Student: The target is a putative GCN5-like N-acetyltransferase from Peptoclostridium.

Target sequence: MLSKGEKTLIRRMEREDVDAMVTWPPYEDPLLKDYSFPQFTHGERDVWYGIKNSGLKKCFTVLTISGEVIGYISLRNVNIFSKKAEMGIVFSPKYVDAGYGRDAIKAFLDYYFNGMKYKKLVLRVAAFNRRAYRCYLACGFKYVDKSYMKVNIKKSDIPKDEEFKREKVFIKRGDKIKALFYRMEIST

Starting minibinder: MKEEIKEIYEMFKDVMEKLGITEEDLEEYAEENISEGQDIDAQLVIAVQRMKKEKLEKQKKEN

Predicted structure:
């Protein structure tokens, strides 16, 4: 165990954790479908696990206190000289909206800054993922900039939301749909 | 996404080259099928396995 929050435990990811992740239900919201963990075959799980942990990259499993695998945190673009990395994070849809995400992120940040002695953590979050954006703000991440990124979202799945229109959360570039993403960071 | 494609292609390079699948082929597939703002590694693992399956199925039918 590397860190413990009120509801969550953080440790290094083990290969067997991927077997638990493939059992997670998919996200029902079409905007979040790409955050669903894929139905990997056993061979695909081995490859994915290897990629996530290759080179300087590291993955961590988020568990409940009772030991259920509910999410993972990945570090990529790791710079051992500047002590900076980029975080990715995925949770089972079963565990969204109950404070598990915030608890896990805070527990991870304690390990990241105090255990690993790193200095800056960066992430990107879709503007349409309002819950995640608010969660990162509550954890102390600060907005840095924004950019449009290509997404595989059908035009028919884009909500008729007035705020999304005013903020231009989705735009069309030729035949492709792009979504607004925020880059956020937190420093010690 | 370009760095992730390169890394994934290098990890599967032997199989991809044997099947005649280039890094550019993977890049084109990713352009049409993968969202940049999510877990790209997961999507690329699936893409490689699907492209491999499709090539092997074509080779079976031709033989």

Every structure and outcome here is computed, and none is measured.

The first round changes the binder's glutamate 31 to glutamine and aspartate 41 to histidine. What happens?

Tutor: Predicted affinity is about the same, so the parent sequence stays. In the third helix, His41 still touches the target's Ile51 but loses aspartate's salt bridge to target Lys52. Gln31 rests against target Lys150 instead of hydrogen bonding to it. The binder shifts, and new packing elsewhere may offset these losses.

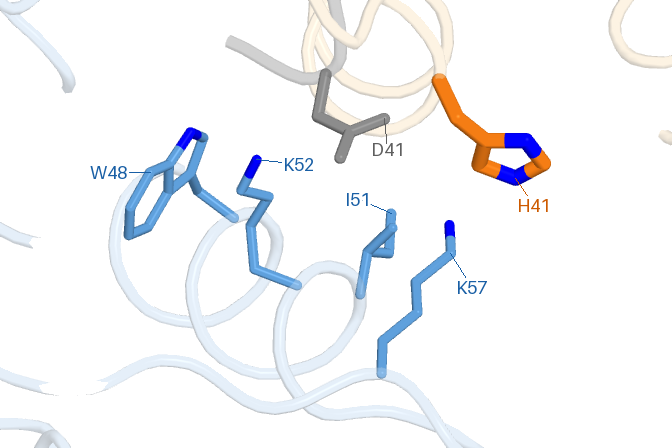
Aspartate 41 to histidine near target Ile51 and Lys52, with the old side chain gray, the new one orange and target residues blue. These views use one predicted model apiece and draw its polar contacts as dashes; the description keeps to bonds found in a majority of the models.

Student: What about alanine 42 to methionine with valine 45 to asparagine, both in the third helix?

Tutor: That pair is predicted to bind worse. Met42 reaches beyond the target's Pro38 to Phe37 and Tyr72, while Asn45 lies against its Phe40 and Trp48. A polar amide may be poorly satisfied among those rings, though either swap could be responsible.

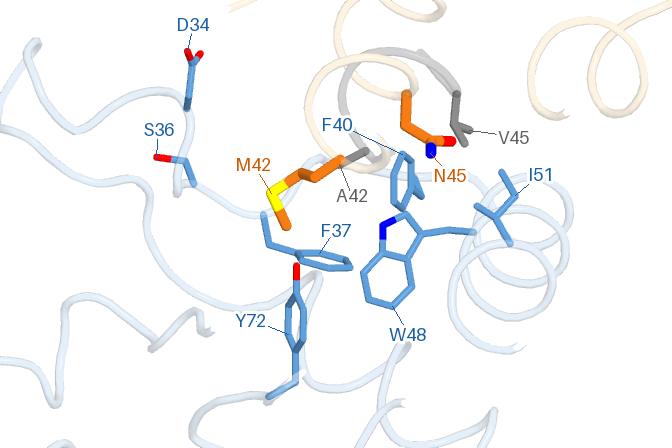
Alanine 42 to methionine and valine 45 to asparagine, with target Phe37, Phe40, Trp48 and Tyr72.

Student: And glutamate 31 to glutamine alone?

Tutor: Predicted affinity hardly moves. This second-helix residue keeps its hydrogen bond to target Lys150 through the binder's backbone, so its charge seems dispensable.

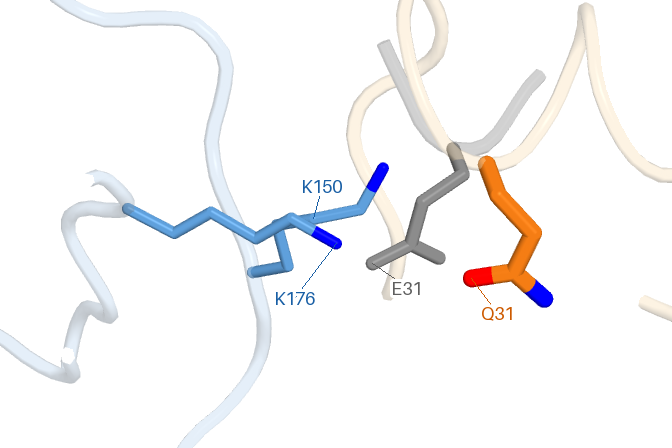
Glutamate 31 to glutamine beside target Lys150 and Lys176.

Student: How does glutamate 7 to lysine fare, in the first helix?

Tutor: It is level with the parent sequence by the score. Glu7 hydrogen bonds to the target's Ser54 and pairs with its Lys57, whereas Lys7 finds no lasting partner. The binder's Asp41 also loses its salt bridge. The contacts don't explain why so little is lost overall.

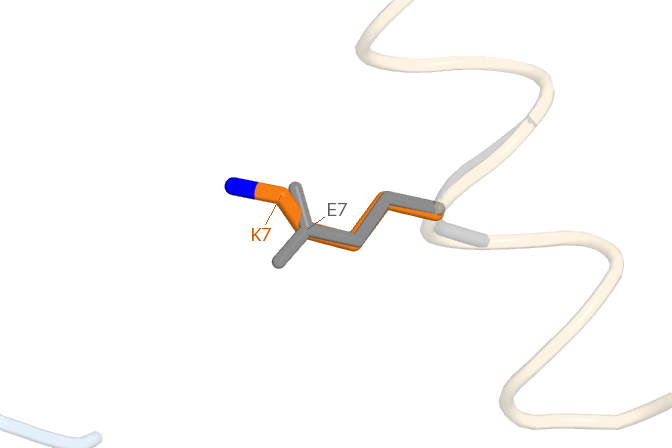
Glutamate 7 to lysine, with the old binder laid onto the new pose and no target residue close enough to draw.

Student: Next comes isoleucine 34 to leucine with valine 45 to isoleucine.

Tutor: Predicted affinity is much higher, and this becomes the parent sequence. Ile45 keeps valine's contacts with the target's Phe40 and Glu44 and adds Val47 and Trp48. The binder's Asp39 also gains a hydrogen bond to that tryptophan. In the loop, Leu34 loses a backbone hydrogen bond to target Lys150. Better filling of a hydrophobic patch by one extra carbon is the likeliest explanation, although the swaps come together.

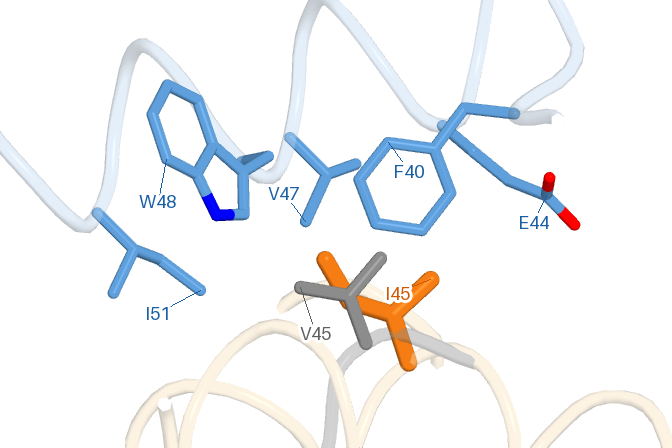
Valine 45 to isoleucine among target Phe40, Glu44, Val47 and Trp48.

Student: What follows from asparagine 33 to histidine, glutamine 38 to leucine and isoleucine 45 to asparagine?

Tutor: The design is far inferior by the score. Asn45 abandons isoleucine's patch and touches only target Ile51. In the loop, Leu38 leaves the target's Asp34 and Tyr35 for Arg76, Glu86 and Gly88, and His33 loses a backbone hydrogen bond to target Asn152. Removing a hydrophobic anchor may help unseat the binder.

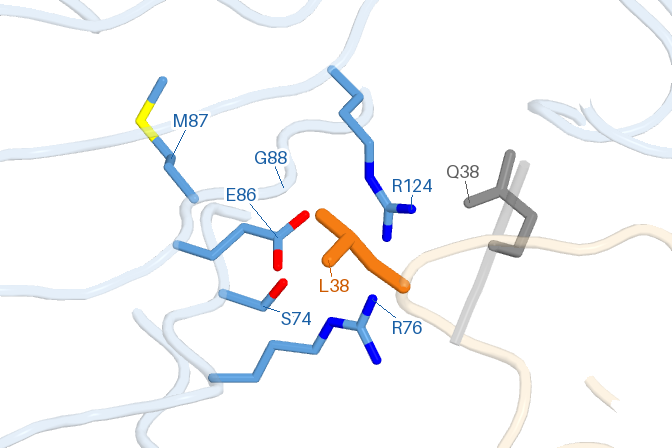
Glutamine 38 to leucine near target Arg76, Glu86 and Gly88, with the old binder laid onto the new pose.

Student: What does asparagine 33 to histidine do by itself?

Tutor: It is predicted to bind about as well as the parent sequence. At the end of the second helix, histidine preserves the backbone hydrogen bond to target Asn152. That points to the other two swaps, or the combination, as the previous round's problem.

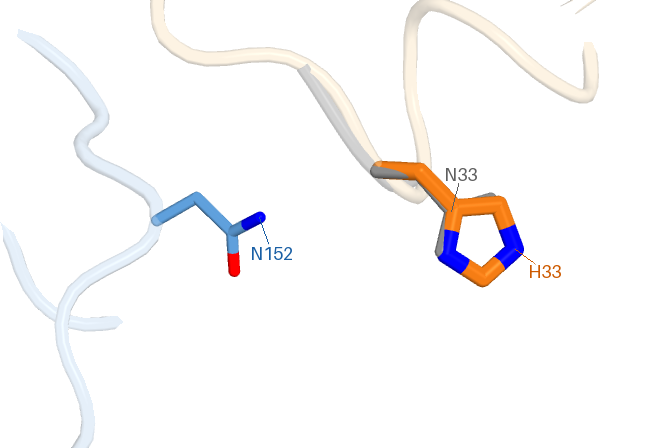
Asparagine 33 to histidine beside target Asn152.

Student: How about glutamine 38 to phenylalanine with alanine 42 to serine?

Tutor: There is no clear change in predicted affinity, so neither is kept. Phe38 retains the target's Asp34 and Tyr35 and adds its Phe128 and Phe181. Ser42 hydrogen bonds to target Trp48 as the binder's Asp39 lets go, apparently just exchanging partners. Extra aromatic packing brings no net gain here.

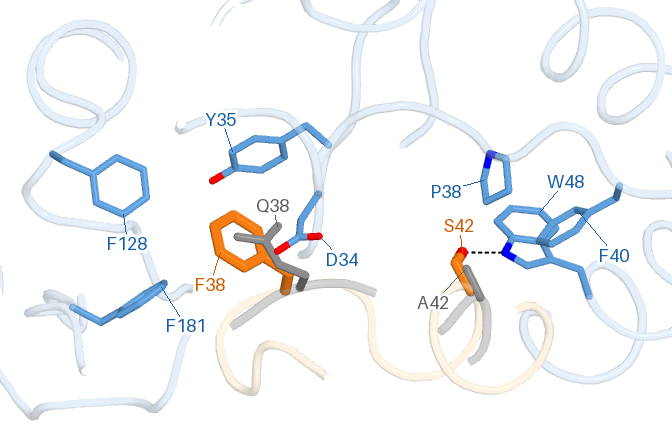
Glutamine 38 to phenylalanine and alanine 42 to serine, with target Tyr35, Trp48, Phe128 and Phe181.

Student: And glutamate 32 to lysine with isoleucine 45 to leucine?

Tutor: Predicted affinity is much lower. Lys32, in the second helix, forfeits glutamate's salt bridge to target Lys176, although the binder's Glu31 picks one up. Leu45 still touches the target's Phe40 and Glu44 but misses Val47 and Trp48. Leucine is isoleucine's size but branches farther out, so shape may matter, as may the charge reversal.

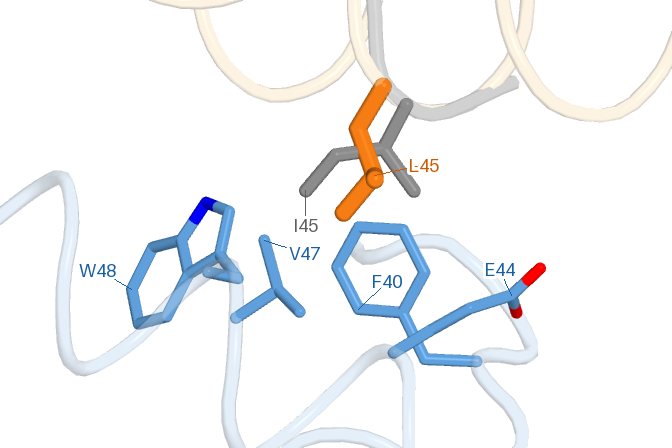
Isoleucine 45 to leucine, with target Phe40, Glu44, Val47 and Trp48.

Student: This round takes glutamate 7 to alanine, asparagine 33 to alanine and glycine 37 to alanine.

Tutor: It is predicted to bind far worse. Ala7 loses glutamate's polar contacts, while Ala33 keeps its backbone bond. Ala37 presses against the target's Met149 and Phe181, and the binder's nearby Ser35 loses hydrogen bonds to target Asp34 and Asn152. Since positions 7 and 33 tolerate other single swaps, I suspect the loop needs glycine's small size or backbone freedom at 37.

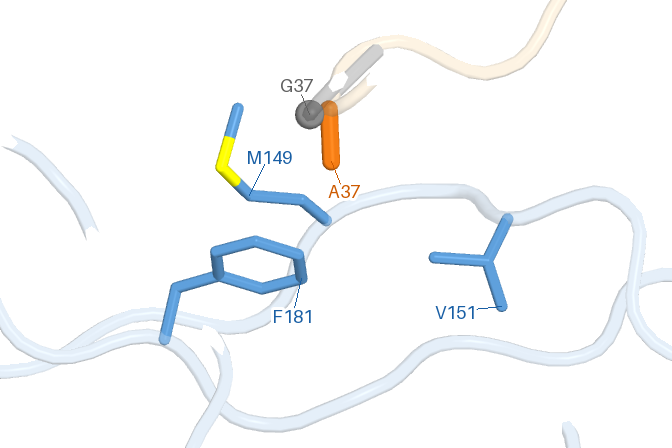
Glycine 37 to alanine beside target Met149, Val151 and Phe181.

Student: What about glutamate 7 to arginine with isoleucine 46 to histidine?

Tutor: By the score, that is inferior to the parent sequence. Arg7 puts positive charge near target Lys57, and His46, in the third helix, largely loses isoleucine's packing against target Pro38. Either could cost something, though lysine's harmlessness at 7 cautions against blaming charge alone.

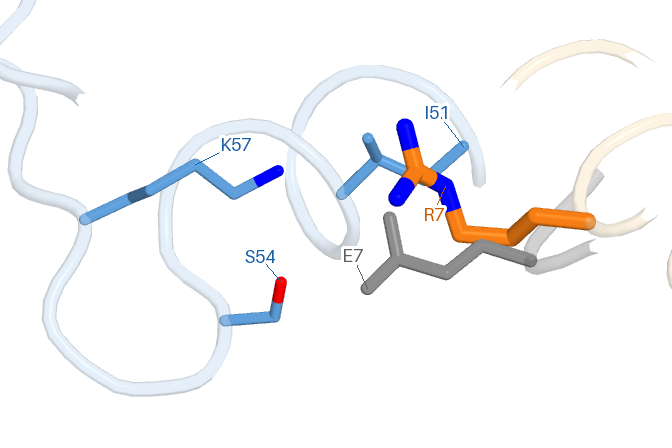
Arginine replacing glutamate 7, near target Ile51, Ser54 and Lys57.

Student: And glutamine 38 to glycine?

Tutor: This is predicted to bind better and becomes the parent sequence. Gly38 only grazes the target's Asp34 and Tyr35, and the binder's Ser35 loses a hydrogen bond to target Asn152. Contacts therefore don't explain the gain. Perhaps glycine lets the loop turn with less strain, a benefit that neither phenylalanine nor leucine would offer.

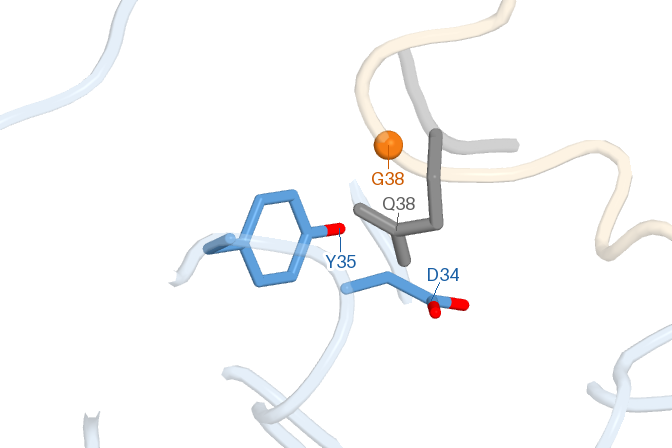
Glutamine 38 to glycine beside target Asp34 and Tyr35.

Student: Now glutamate 31 to aspartate, asparagine 33 to histidine and lysine 52 to methionine, all on the binder.

Tutor: Predicted affinity is essentially unchanged, and the parent sequence stands. Asp31 adds a salt bridge to target Lys150 and a backbone hydrogen bond to target Lys176. His33 keeps its backbone bond, and position 52 has no persistent target contact either way. Exposed salt bridges often yield little because water competes for both charges.

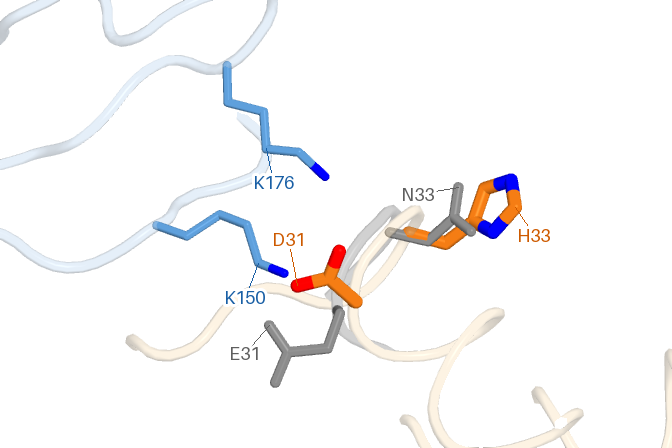
Glutamate 31 to aspartate and asparagine 33 to histidine, with target Lys150 and Lys176.

Student: What happens with glutamate 7 to lysine, leucine 34 to isoleucine and isoleucine 45 to valine?

Tutor: Predicted affinity is lower. Ile34 regains its backbone bond to target Lys150, but Val45 no longer reaches the target's Val47 and Trp48. Lys7 loses the salt bridge to target Lys57, a loss tolerated earlier. This supports the value of the Leu34 and Ile45 pair without separating them.

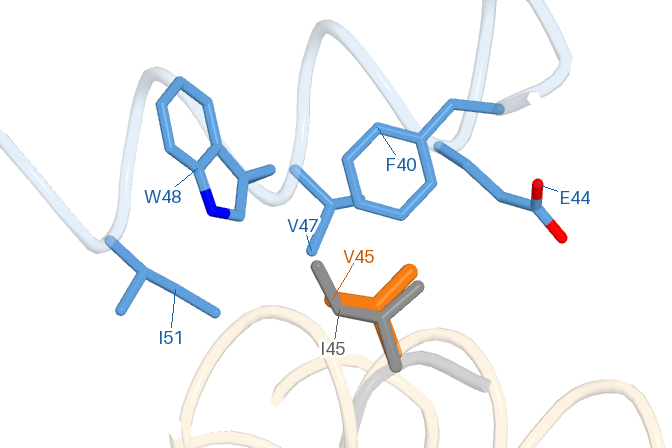
Isoleucine 45 to valine, with target Phe40, Glu44, Val47 and Trp48.

Student: How do serine 35 to tyrosine, glutamate 36 to isoleucine and isoleucine 46 to phenylalanine fare?

Tutor: Together they are far inferior by the score. In the loop, Tyr35 loses serine's hydrogen bond to target Asp34. Ile36 still touches target Met149 but loses the hydrogen bonds to the backbone of target Lys150. Phe46 adds packing against target Phe40. Greasy contacts probably cannot replace the hydrogen bonds that align this loop with the target's strand.

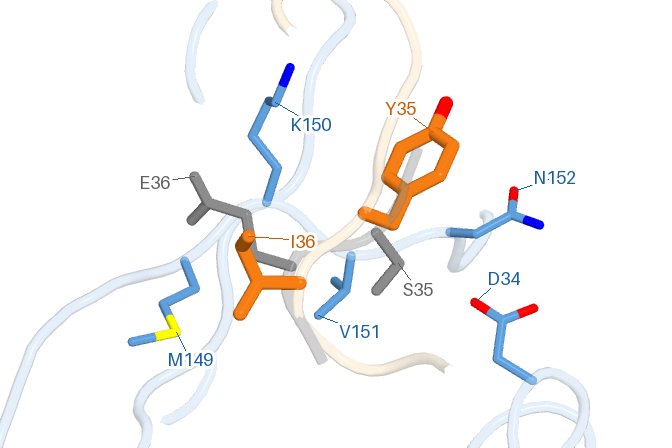
Serine 35 to tyrosine and glutamate 36 to isoleucine, with target Asp34, Met149 and Lys150.

Student: And methionine 11 to valine, alanine 42 to glycine and glutamine 49 to asparagine?

Tutor: The design is superior by the score, so all three enter the parent sequence. Val11, in the first helix, keeps methionine's contacts with the target's Val47 and Ile51. In the third helix, Gly42 gives up packing against target Pro38, and Asn49 hydrogen bonds to target Glu44, which glutamine merely touches. Target Phe40 now meets the binder's Ile46 instead of Ile45. Smaller side chains may let the helices settle better, but no single swap can take the credit.

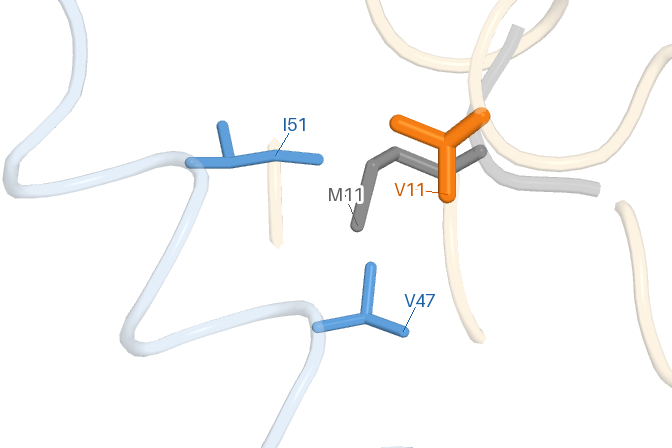
Methionine 11 to valine beside target Val47 and Ile51.

Student: What about leucine 34 to lysine with serine 35 to glutamine?

Tutor: That version is predicted to bind much worse. Lys34, like leucine, only brushes the target. Gln35 reaches the backbone of target Asn152 but loses the hydrogen bond to target Asp34, and the binder's Asn33 and Glu36 each lose a hydrogen bond too. As with tyrosine, a longer side chain at 35 may disturb the loop, though lysine could contribute.

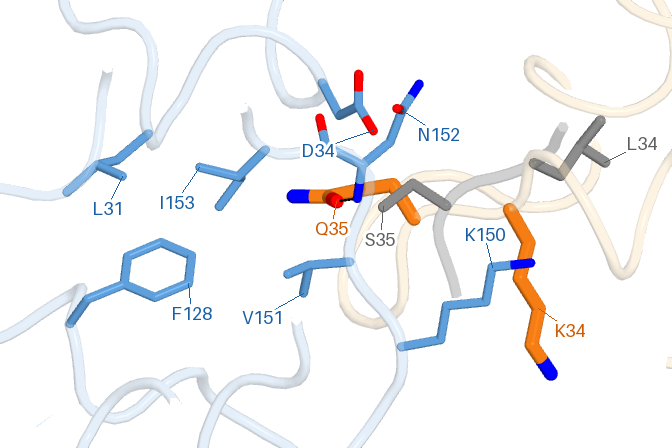
Serine 35 to glutamine and leucine 34 to lysine, with target Asp34, Lys150, Val151 and Asn152.

Student: And leucine 34 to glutamine, glutamate 36 to tryptophan and aspartate 41 to tryptophan?

Tutor: Predicted affinity is far lower, and the binder cannot be placed reliably, so its new contacts are unknown. In the parent sequence, Glu36 bonds to target Lys150 and Asp41 pairs with target Lys52. Bulky rings in place of both acids plausibly spoil the fit.

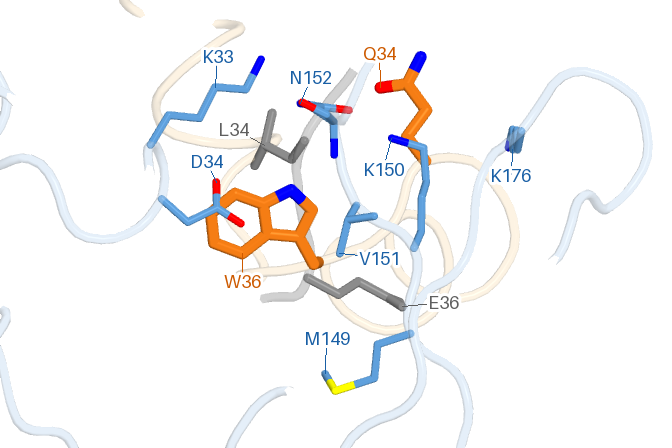
Glutamate 36 to tryptophan and leucine 34 to glutamine near target Met149 and Lys150, with the variant laid onto the earlier design's pose.

Student: Which design is best overall, and what does this target want?

Tutor: The best carries Val11, Leu34, Gly38, Gly42, Ile45 and Asn49. It is predicted to bind far better than the start, with a confidently modelled interface.

Final sequence: MKEEIKEIYEVFKDVMEKLGITEEDLEEYAEENLSEGGDIDGQLIIAVNRMKKEKLEKQKKEN

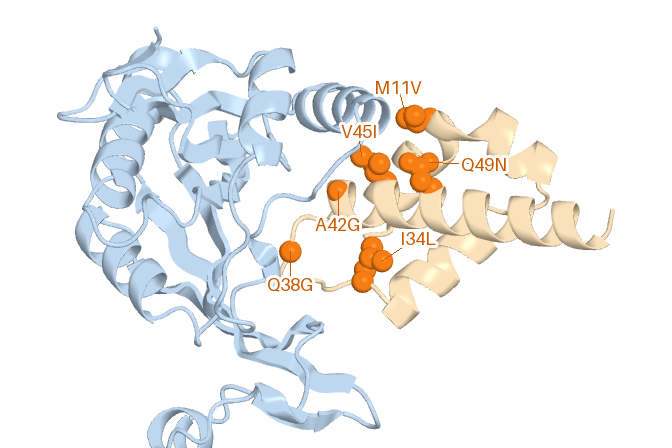
The final complex, with the target pale blue, the binder pale orange and side chains that differ from the start as orange spheres.

Tutor: The predictions favor hydrophobic cover for the target's Val47, Trp48 and Ile51, supplied by the binder's Ile8, Val11, Phe12 and Ile45. Ile46 covers target Pro38 and Phe40, and Asn49 offers a polar partner for target Glu44.

They also favor a compact binder loop, with Ser35 bonding to target Asp34, Glu36 holding the backbone of target Lys150, and glycines at 37 and 38. The binder's Asp39 and Asp41 complement target Lys52, while positions 7, 31 and 33 tolerate some change.

They argue against bulk at binder positions 35 and 36, and against asparagine, leucine or valine in place of Ile45, though these warnings come from combined swaps. Above all, they favor a well-fitting hydrophobic patch and an undisturbed loop over simply adding contacts.